# Tuning a helical minibinder against a PadR domain

The target is a PadR transcription regulator N-terminal domain-containing protein from Microbacteriaceae: MSVRESLLAVLTLGPAYGAQLHSELLSRLGHRRDINVGQIYATLDRLGKSALVRDGGTTLDGLPLYELTPAGTLAAREWLSVVGPAQLDWNEMLDQLLVASSLPGAPLDSLIEQHRELWAAPLLREGGQESAQSALAAASEEELRAAALRWLDACEAASADSALARPLSDTRPRRGRRPAA

The starting design is a 75-residue minibinder: DALLEFLLRHFDEDEMDELFMELMDLRWLFRQRRRRREDEEEDDEEEAEDAAIEALAEEFTRLYDAFVAIRRAQQ

Modelled complex:
């Protein structure tokens, strides 16, 4: 789960308050419905202690704003520019690409291509033991690889077709109540 | 713990989130006030106030984490 990196990345848009960051993260990650405010504030506390985030002032109605330090900005830009060590992970790919697509100036085309190269890489070696379960696992991995490559094509098409990036929302998240469904 | 049981009985997740956010925001504001005062002499009342906020935030964080863990186990 890339909550730390996603928070740093969203803060490249400007200072933001905690409830805003929670709402923005849920919106920008799209597929994560289980991130709670506890995770957000625990992450913000750690980022403050690591000098990646600092006091950004307050809103007019007194909510504290969190702001990137220069070190925090560097960490955010690094994450937005480079796919990590060669480990295929569907959810890590989604986290990075969904967040990057929502941010102006993030190198989305480069990230898409880096992920495409990871998923397209051929198997260099086969195991010596094959069971029925191993065959099913290999089939599952091939389906996932094919789906990932199709999704990456869709991301590339979407970015060429319309602007995906957006600023921080001005809308105050509603406290303690959601509309009835 | 009696307080945790009370919270589980009478609060939903949105209400707990709101309480948690308010307390964490308060802790952050006090930390920033303390940092600005590092070049100035603190009095005993301000030190006690800062310590009280930190202790309360720590205690409520434990309650909040337990609350969320129990609610997720019930799903």
């Amino acid at each position: 789960m890339s909550v730390r990196e996603s928070l740093l990345a969203v803060l490249t848009l400007g200072p933001a308050y905690g409830a805003q960051l929670h709402s923005e993260l849920l919106s920008r990650l799209g597929h994560r419905r289980d991130i709670n405010v506890g995770q957000i504030y625990a992450t913000l506390d750690r980022l403050g202690k690591s000098a990646l985030v600092r006091d950004g002032g307050t809103t007019l109605d007194g909510l504290p704003l969190y702001e990137l330090t220069p070190a925090g900005t560097l960490a955010a830009r690094e994450w937005l520019s480079v796919v990590g060590p060669a480990q295929l992970d569907w959810n890590e790919m989604l986290d990075q690409l969904l967040v990057a697509s929502s941010l102006p100036g993030a190198p989305l085309d480069s990230l898409i291509e880096q992920h495409r190269e990871l998923w397209a890489a051929p198997l260099l070696r086969e195991g010596g033991q094959e069971s029925a379960q191993s065959a099913l696992a290999a089939a599952s991995e091939e389906e996932l690889r094919a789906a990932a490559l199709r999704w990456l094509d869709a991301c590339e098409a979407a970015s060429a077709d319309s602007a995906l990036a957006r600023p921080l929302s001005d809308t105050r998240p509603r406290r303690g109540r959601r509309p009835a469904a | 713990d009696a307080l945790l049981e009370f919270l589980l009985r009478h609060f939903d997740e949105d209400e707990m989130d709101e309480l948690f956010m308010e307390l964490m925001d308060l802790r952050w504001l006090f930390r920033q006030r303390r940092r600005r005062r590092e070049d100035e002499e603190e009095d005993d009342e301000e030190e006690a106030e800062d310590a009280a906020i930190e202790a309360l935030a720590e205690e409520f964080t434990r309650l909040y984490d337990a609350f969320v863990a129990i609610r997720r186990a019930q799903q």

The site spans a helical patch (target A19, V37, G38, Y41, D45 and K49), a strand surface (R54, D55, P64 and Y66) and nearby loops, including the tail from R174 to R178. The binder lays its second helix across the patch and strands, with support from its third.

All structures are computed, and each effect reflects a model's judgment of the predicted interface, not a measurement. Each step mutates the incumbent, the best design so far.

## Step 1: L29R+Q32G

Binder L29 rests on target P64, and Q32 on target D55. For this binder, the pair is predicted to hinder binding.

R29 keeps P64 and hydrogen-bonds to the target's G62 backbone, while binder D25 gains a salt bridge to target R175. G32 nearly loses D55, and glycine's tendency to loosen helices may outweigh the gains.

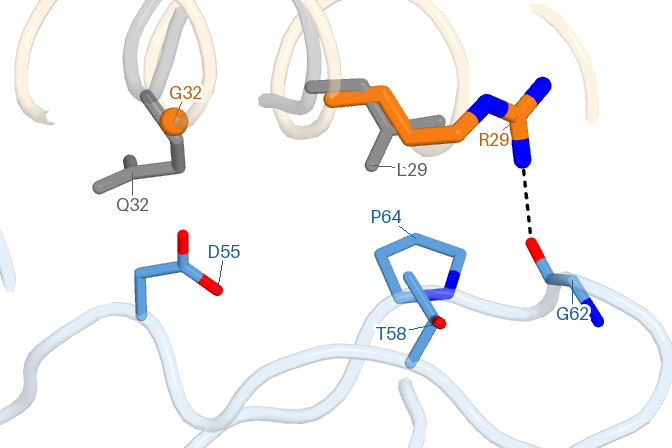
L29R+Q32G near target D55, G62 and P64, with old side chains gray, new ones orange and target residues blue. These views use one predicted model apiece and draw its polar contacts as dashes; the text follows the consensus of the predictions, so the two can differ.

## Step 2: D17F+D25F+R27D+R72Y

Binder D17 touches target V37, D25 hydrogen-bonds to Y41, R27 grazes D45, and R72 bonds to the D34 backbone. Against the incumbent, this set likely loses heavily on binding.

The model finds no reliable pose. Phenylalanine cannot replace D25's hydrogen bond, and D27 could repel target D45, but neither explanation is isolated.

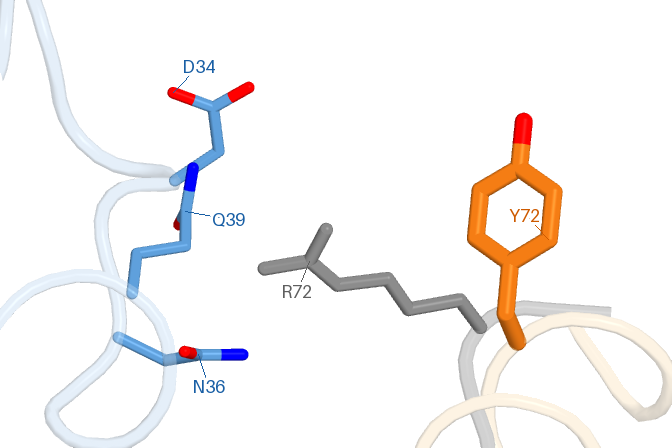
R72Y overlaid on the earlier pose, near target D34, N36 and Q39.

## Step 3: F20Q+D25L+L29K+Y64L

Binder F20 and Y64 cover target V37 and G38. F20 and D25 meet target Y41, and L29 meets P64. The binder with these mutations should bind far less avidly than the incumbent.

Its placement is uncertain. Glycine leaves a flat surface that suits aromatic rings, so removing both rings over G38 is a plausible cause.

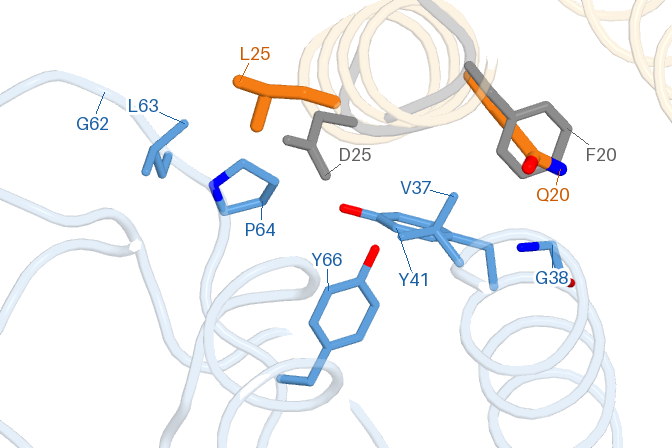
F20Q+D25L overlaid on the earlier pose, near target V37, G38, Y41 and P64.

## Step 4: E18T+R27Y+Q32H+R36I

Binder E18 brushes target R175 and R27 brushes D45, while Q32 packs against D55 and R36 forms a salt bridge with it. Relative to the incumbent, the set weakens the predicted association.

Y27 and H32 hydrogen-bond to target D45, and T18 to the G176 backbone. However, I36 cannot pair with D55, binder R31 loses its bridge to D45, and binder W28 shifts from D55 and P64 toward G48 and V53. The new bonds apparently fail to repay those losses.

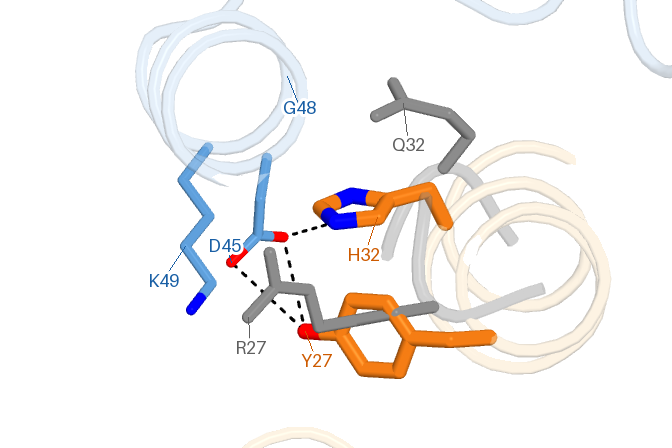
Q32H+R27Y near target D45, G48 and K49, with the old binder overlaid on the new pose.

## Step 5: R27K+W28Y+R31H+V68T

Binder W28 spans target R54, D55, P64 and Y66, and R31 bridges to D45. R27 and V68 only skim target D45 and N36. I'd call this set neutral for predicted binding.

The smaller Y28 keeps P64 and Y66, while H31 has no lasting contact. R31 sat near the target's positive K49, so relief from repulsion may offset the lost bridge. The incumbent stays.

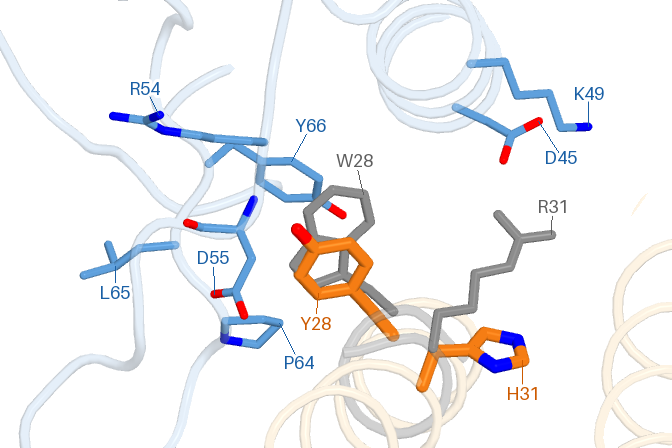
W28Y+R31H near target D45, K49, R54, D55, P64 and Y66.

## Step 6: D14Q+E18D+D25E+Y64F

Binder D14 has no stable partner, E18 grazes target R175, D25 bonds to Y41, and Y64 covers V37 and G38. With these mutations, the modelled grip is much worse.

E25 and F64 preserve their predecessors' contacts, and Q14 and D18 merely brush the target's tail. The contacts don't explain the drop.

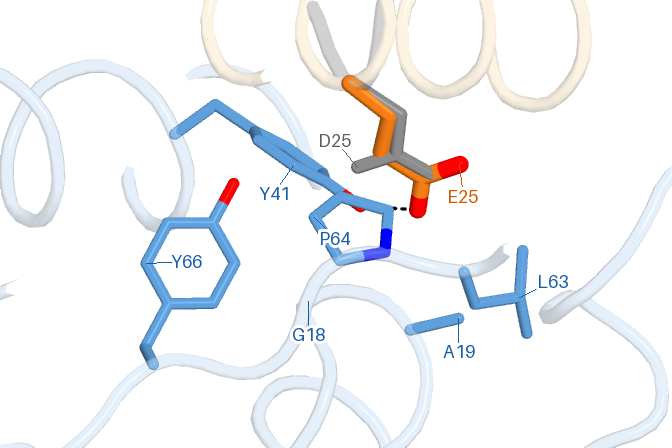
D25E near target A19, Y41, P64 and Y66.

## Step 7: E18D+E22D

Binder E18 and E22 both make only glancing contact with target R175. For this binder, shortening both acids is predicted to help binding, and the variant becomes the incumbent.

D18 packs against target R175, bonds to the G176 backbone and forms a salt bridge with R178. D22 pairs with R175, and binder D12 and E15 engage R177. Charge is unchanged, so geometry probably matters: shorter, less flexible acids may hold the tail more firmly. E18D also appeared in step 6, so it is no guarantee of a gain.

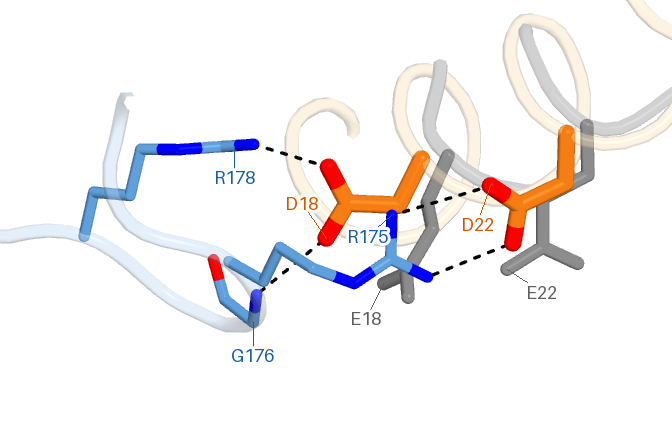
E18D+E22D near target R175, G176 and R178.

## Step 8: F11H+F20L+M24Q+L29Y

Binder F11 skims target R177, F20 covers V37, G38 and Y41, M24 lies on Y41, and L29 on P64. Against the incumbent, this set likely loses by a wide margin on binding.

L20 retains only V37, Q24 still meets Y41, and H11 and Y29 find no steady partner. Thinner hydrophobic packing is the likely cost.

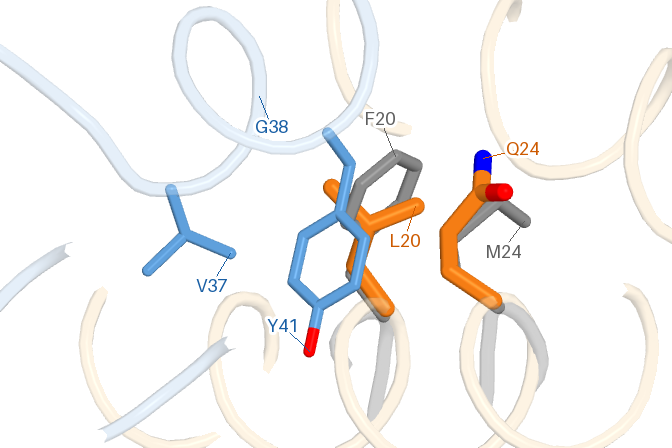
F20L+M24Q near target V37, G38 and Y41.

## Step 9: D17M+M21D+D22Q+R31Y

Binder D17 touches target V37, and M21 nestles against A19, V37 and Y41. D22 and R31 pair with target R175 and D45. The mutated binder should bind much less avidly than the incumbent.

No dependable pose emerges. M21D would press a charge into a greasy patch, and the partners of both salt bridges are left without their countercharges, any of which could contribute.

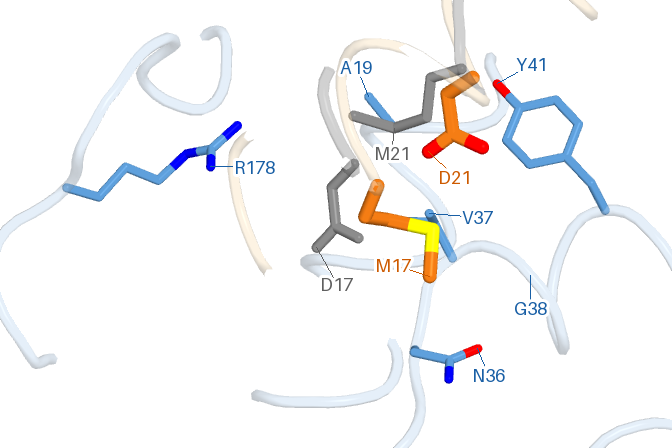
M21D+D17M overlaid on the earlier pose, near target A19, V37, Y41 and R178.

## Step 10: D18E+M21F+Q32Y+Y64T

Binder D18 holds the target's tail, M21 and Y64 flank V37, and Q32 meets D55. Relative to the incumbent, the set greatly weakens the modelled association.

The pose shifts. F21 keeps methionine's partners and Y32 adds target R54, but T64 loses contact, E18 barely reaches R175, and binder D12 and E15 slip from R177. Loosening both patch and tail probably explains it.

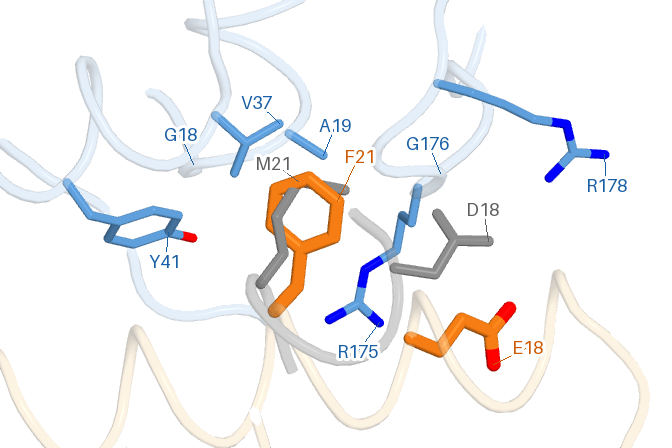
M21F+D18E near target A19, V37, Y41, R175 and R178.

## Step 11: D17T+R72K

Binder D17 leans on target V37, while R72 now only brushes D34 and N36. I'd call this pair a heavy loser for predicted binding.

Local contacts change little, but binder D12 and D14 lose their bridges to target R177 and R178. Removing an acid may make the helix less attractive to the tail, though R72K could share the blame.

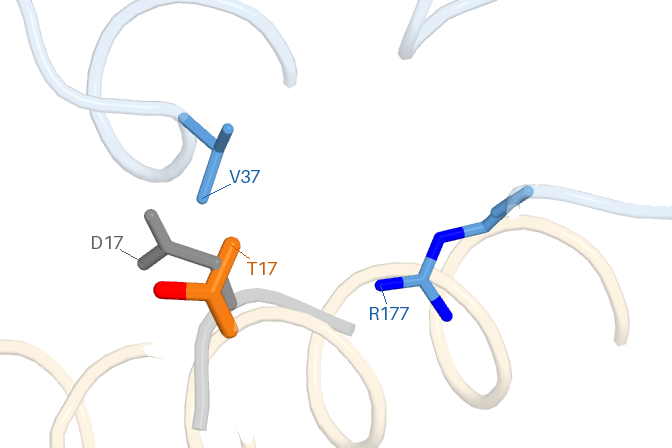
D17T near target V37 and R177.

## Step 12: D12T+D22A

Binder D12 and D22 form salt bridges with target R177 and R175. With this pair of mutations, the binder is expected to grip worse.

Neither replacement holds a contact, and binder D14 and E15 lose their bridges too. The acids seem to work as a network.

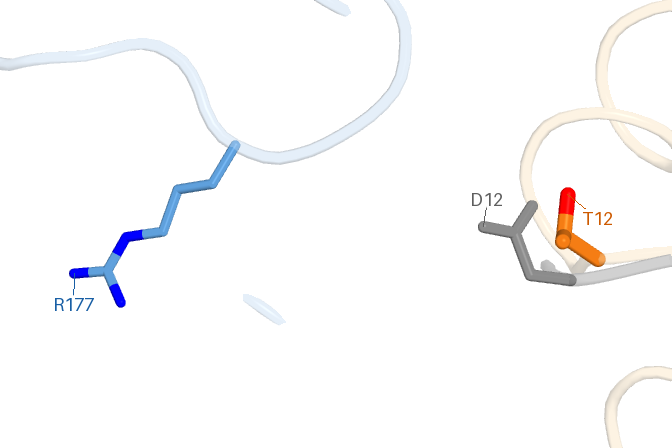
D12T near target R177.

## Step 13: D14K+D22Q+D25M+V68Q

Binder D14 and D22 pair with target R178 and R175, D25 bonds to Y41, and V68 skims N36. For this binder, the set is predicted to hinder binding severely.

The model cannot place it confidently. Three acids disappear, and K14 would face an arginine, so charge mismatch is a reasonable suspect.

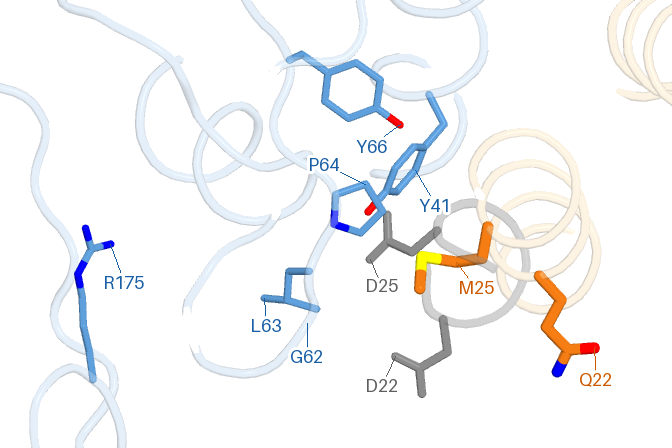
D25M+D22Q near target Y41, P64, Y66 and R175.

## Step 14: D18L+F20M+Q32T+Y64M

Binder D18 bridges to target R178, F20 and Y64 cover V37 and G38, and Q32 touches D55. Against the incumbent, this set likely loses badly on binding.

L18 packs on target R175 but cannot make polar bonds, and T32 keeps D55. M20 reaches only V37, and M64 has no stable contact. Hydrophobicity alone seems a poor substitute for the rings and the acid.

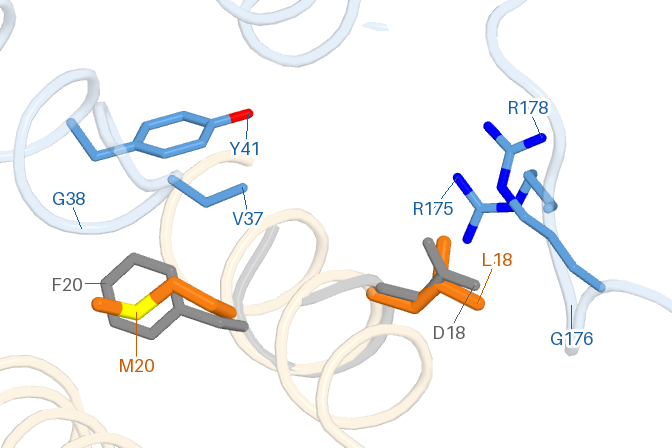
F20M+D18L near target V37, G38, Y41, R175 and R178.

## Step 15: E15K+Y64E

Binder E15 forms a salt bridge with target R177, and Y64 sits over V37 and G38. The binder with this pair should bind far less avidly than the incumbent.

K15 disengages, binder D12 and D14 lose their bridges, and E64 hardly touches V37. Each charge looks misplaced, one facing arginines and the other a nonpolar surface.

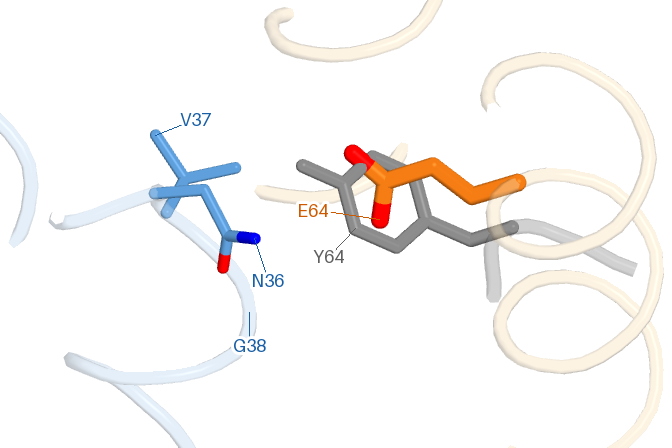
Y64E near target N36, V37 and G38.

## Step 16: L29R+F30R+Q32G+R35E

Binder L29 rests on target P64 and Q32 on D55, while F30 and R35 have no steady partners. Relative to the incumbent, the set strengthens the predicted association and is carried forward.

R29 again bonds to the target's G62 backbone, and binder W28 gains a bond to the L65 backbone. R30 makes no lasting contact, and G32 and E35 only graze D55. L29R+Q32G lost in step 1, so the difference presumably comes from F30R, R35E or the step 7 background. The contacts don't settle which.

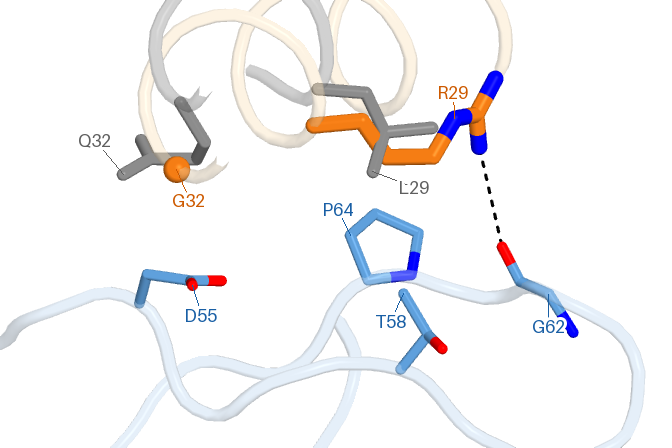
L29R+Q32G near target D55, T58, G62 and P64.

## The best design

The best design carries E18D+E22D+L29R+F30R+Q32G+R35E. Its modelled interface is confident, and its predicted binding is far better than the start's: DALLEFLLRHFDEDEMDDLFMDLMDLRWRRRGRRERREDEEEDDEEEAEDAAIEALAEEFTRLYDAFVAIRRAQQ

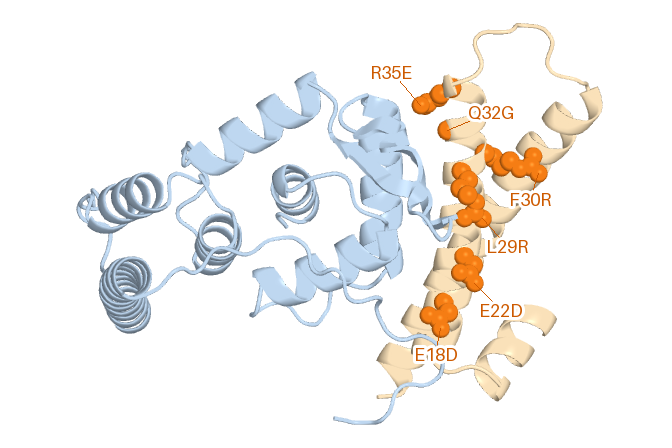
The final complex, with the target pale blue, the binder pale orange and side chains that differ from the start as orange spheres.

## What this target wants

Every step changed several residues, so preferences at single positions are inferences.

At the target's V37, G38 and Y41 patch, the predictions favor binder F20 and Y64 as aromatic cover, nonpolar M21 and M24 beside them, and D25 hydrogen-bonding to Y41. Every variant that replaced F20, D25 or Y64 fared far worse, even the set containing the conservative D25E and Y64F.

Along the target's arginine tail, they favor acids at binder positions 12, 14, 15, 18 and 22, with aspartate at 18 and 22, and keeping D17 nearby.

On the strands, they favor an aromatic at binder position 28 against target P64 and Y66, and R36 paired with target D55. R29 can reach the target backbone, but its value appears to depend on context. R31 seems more negotiable.

The changes to avoid, by these predictions, are shrinking the rings over target G38, putting charge at binder positions 21 or 64, and neutralizing or reversing the acids that face the tail.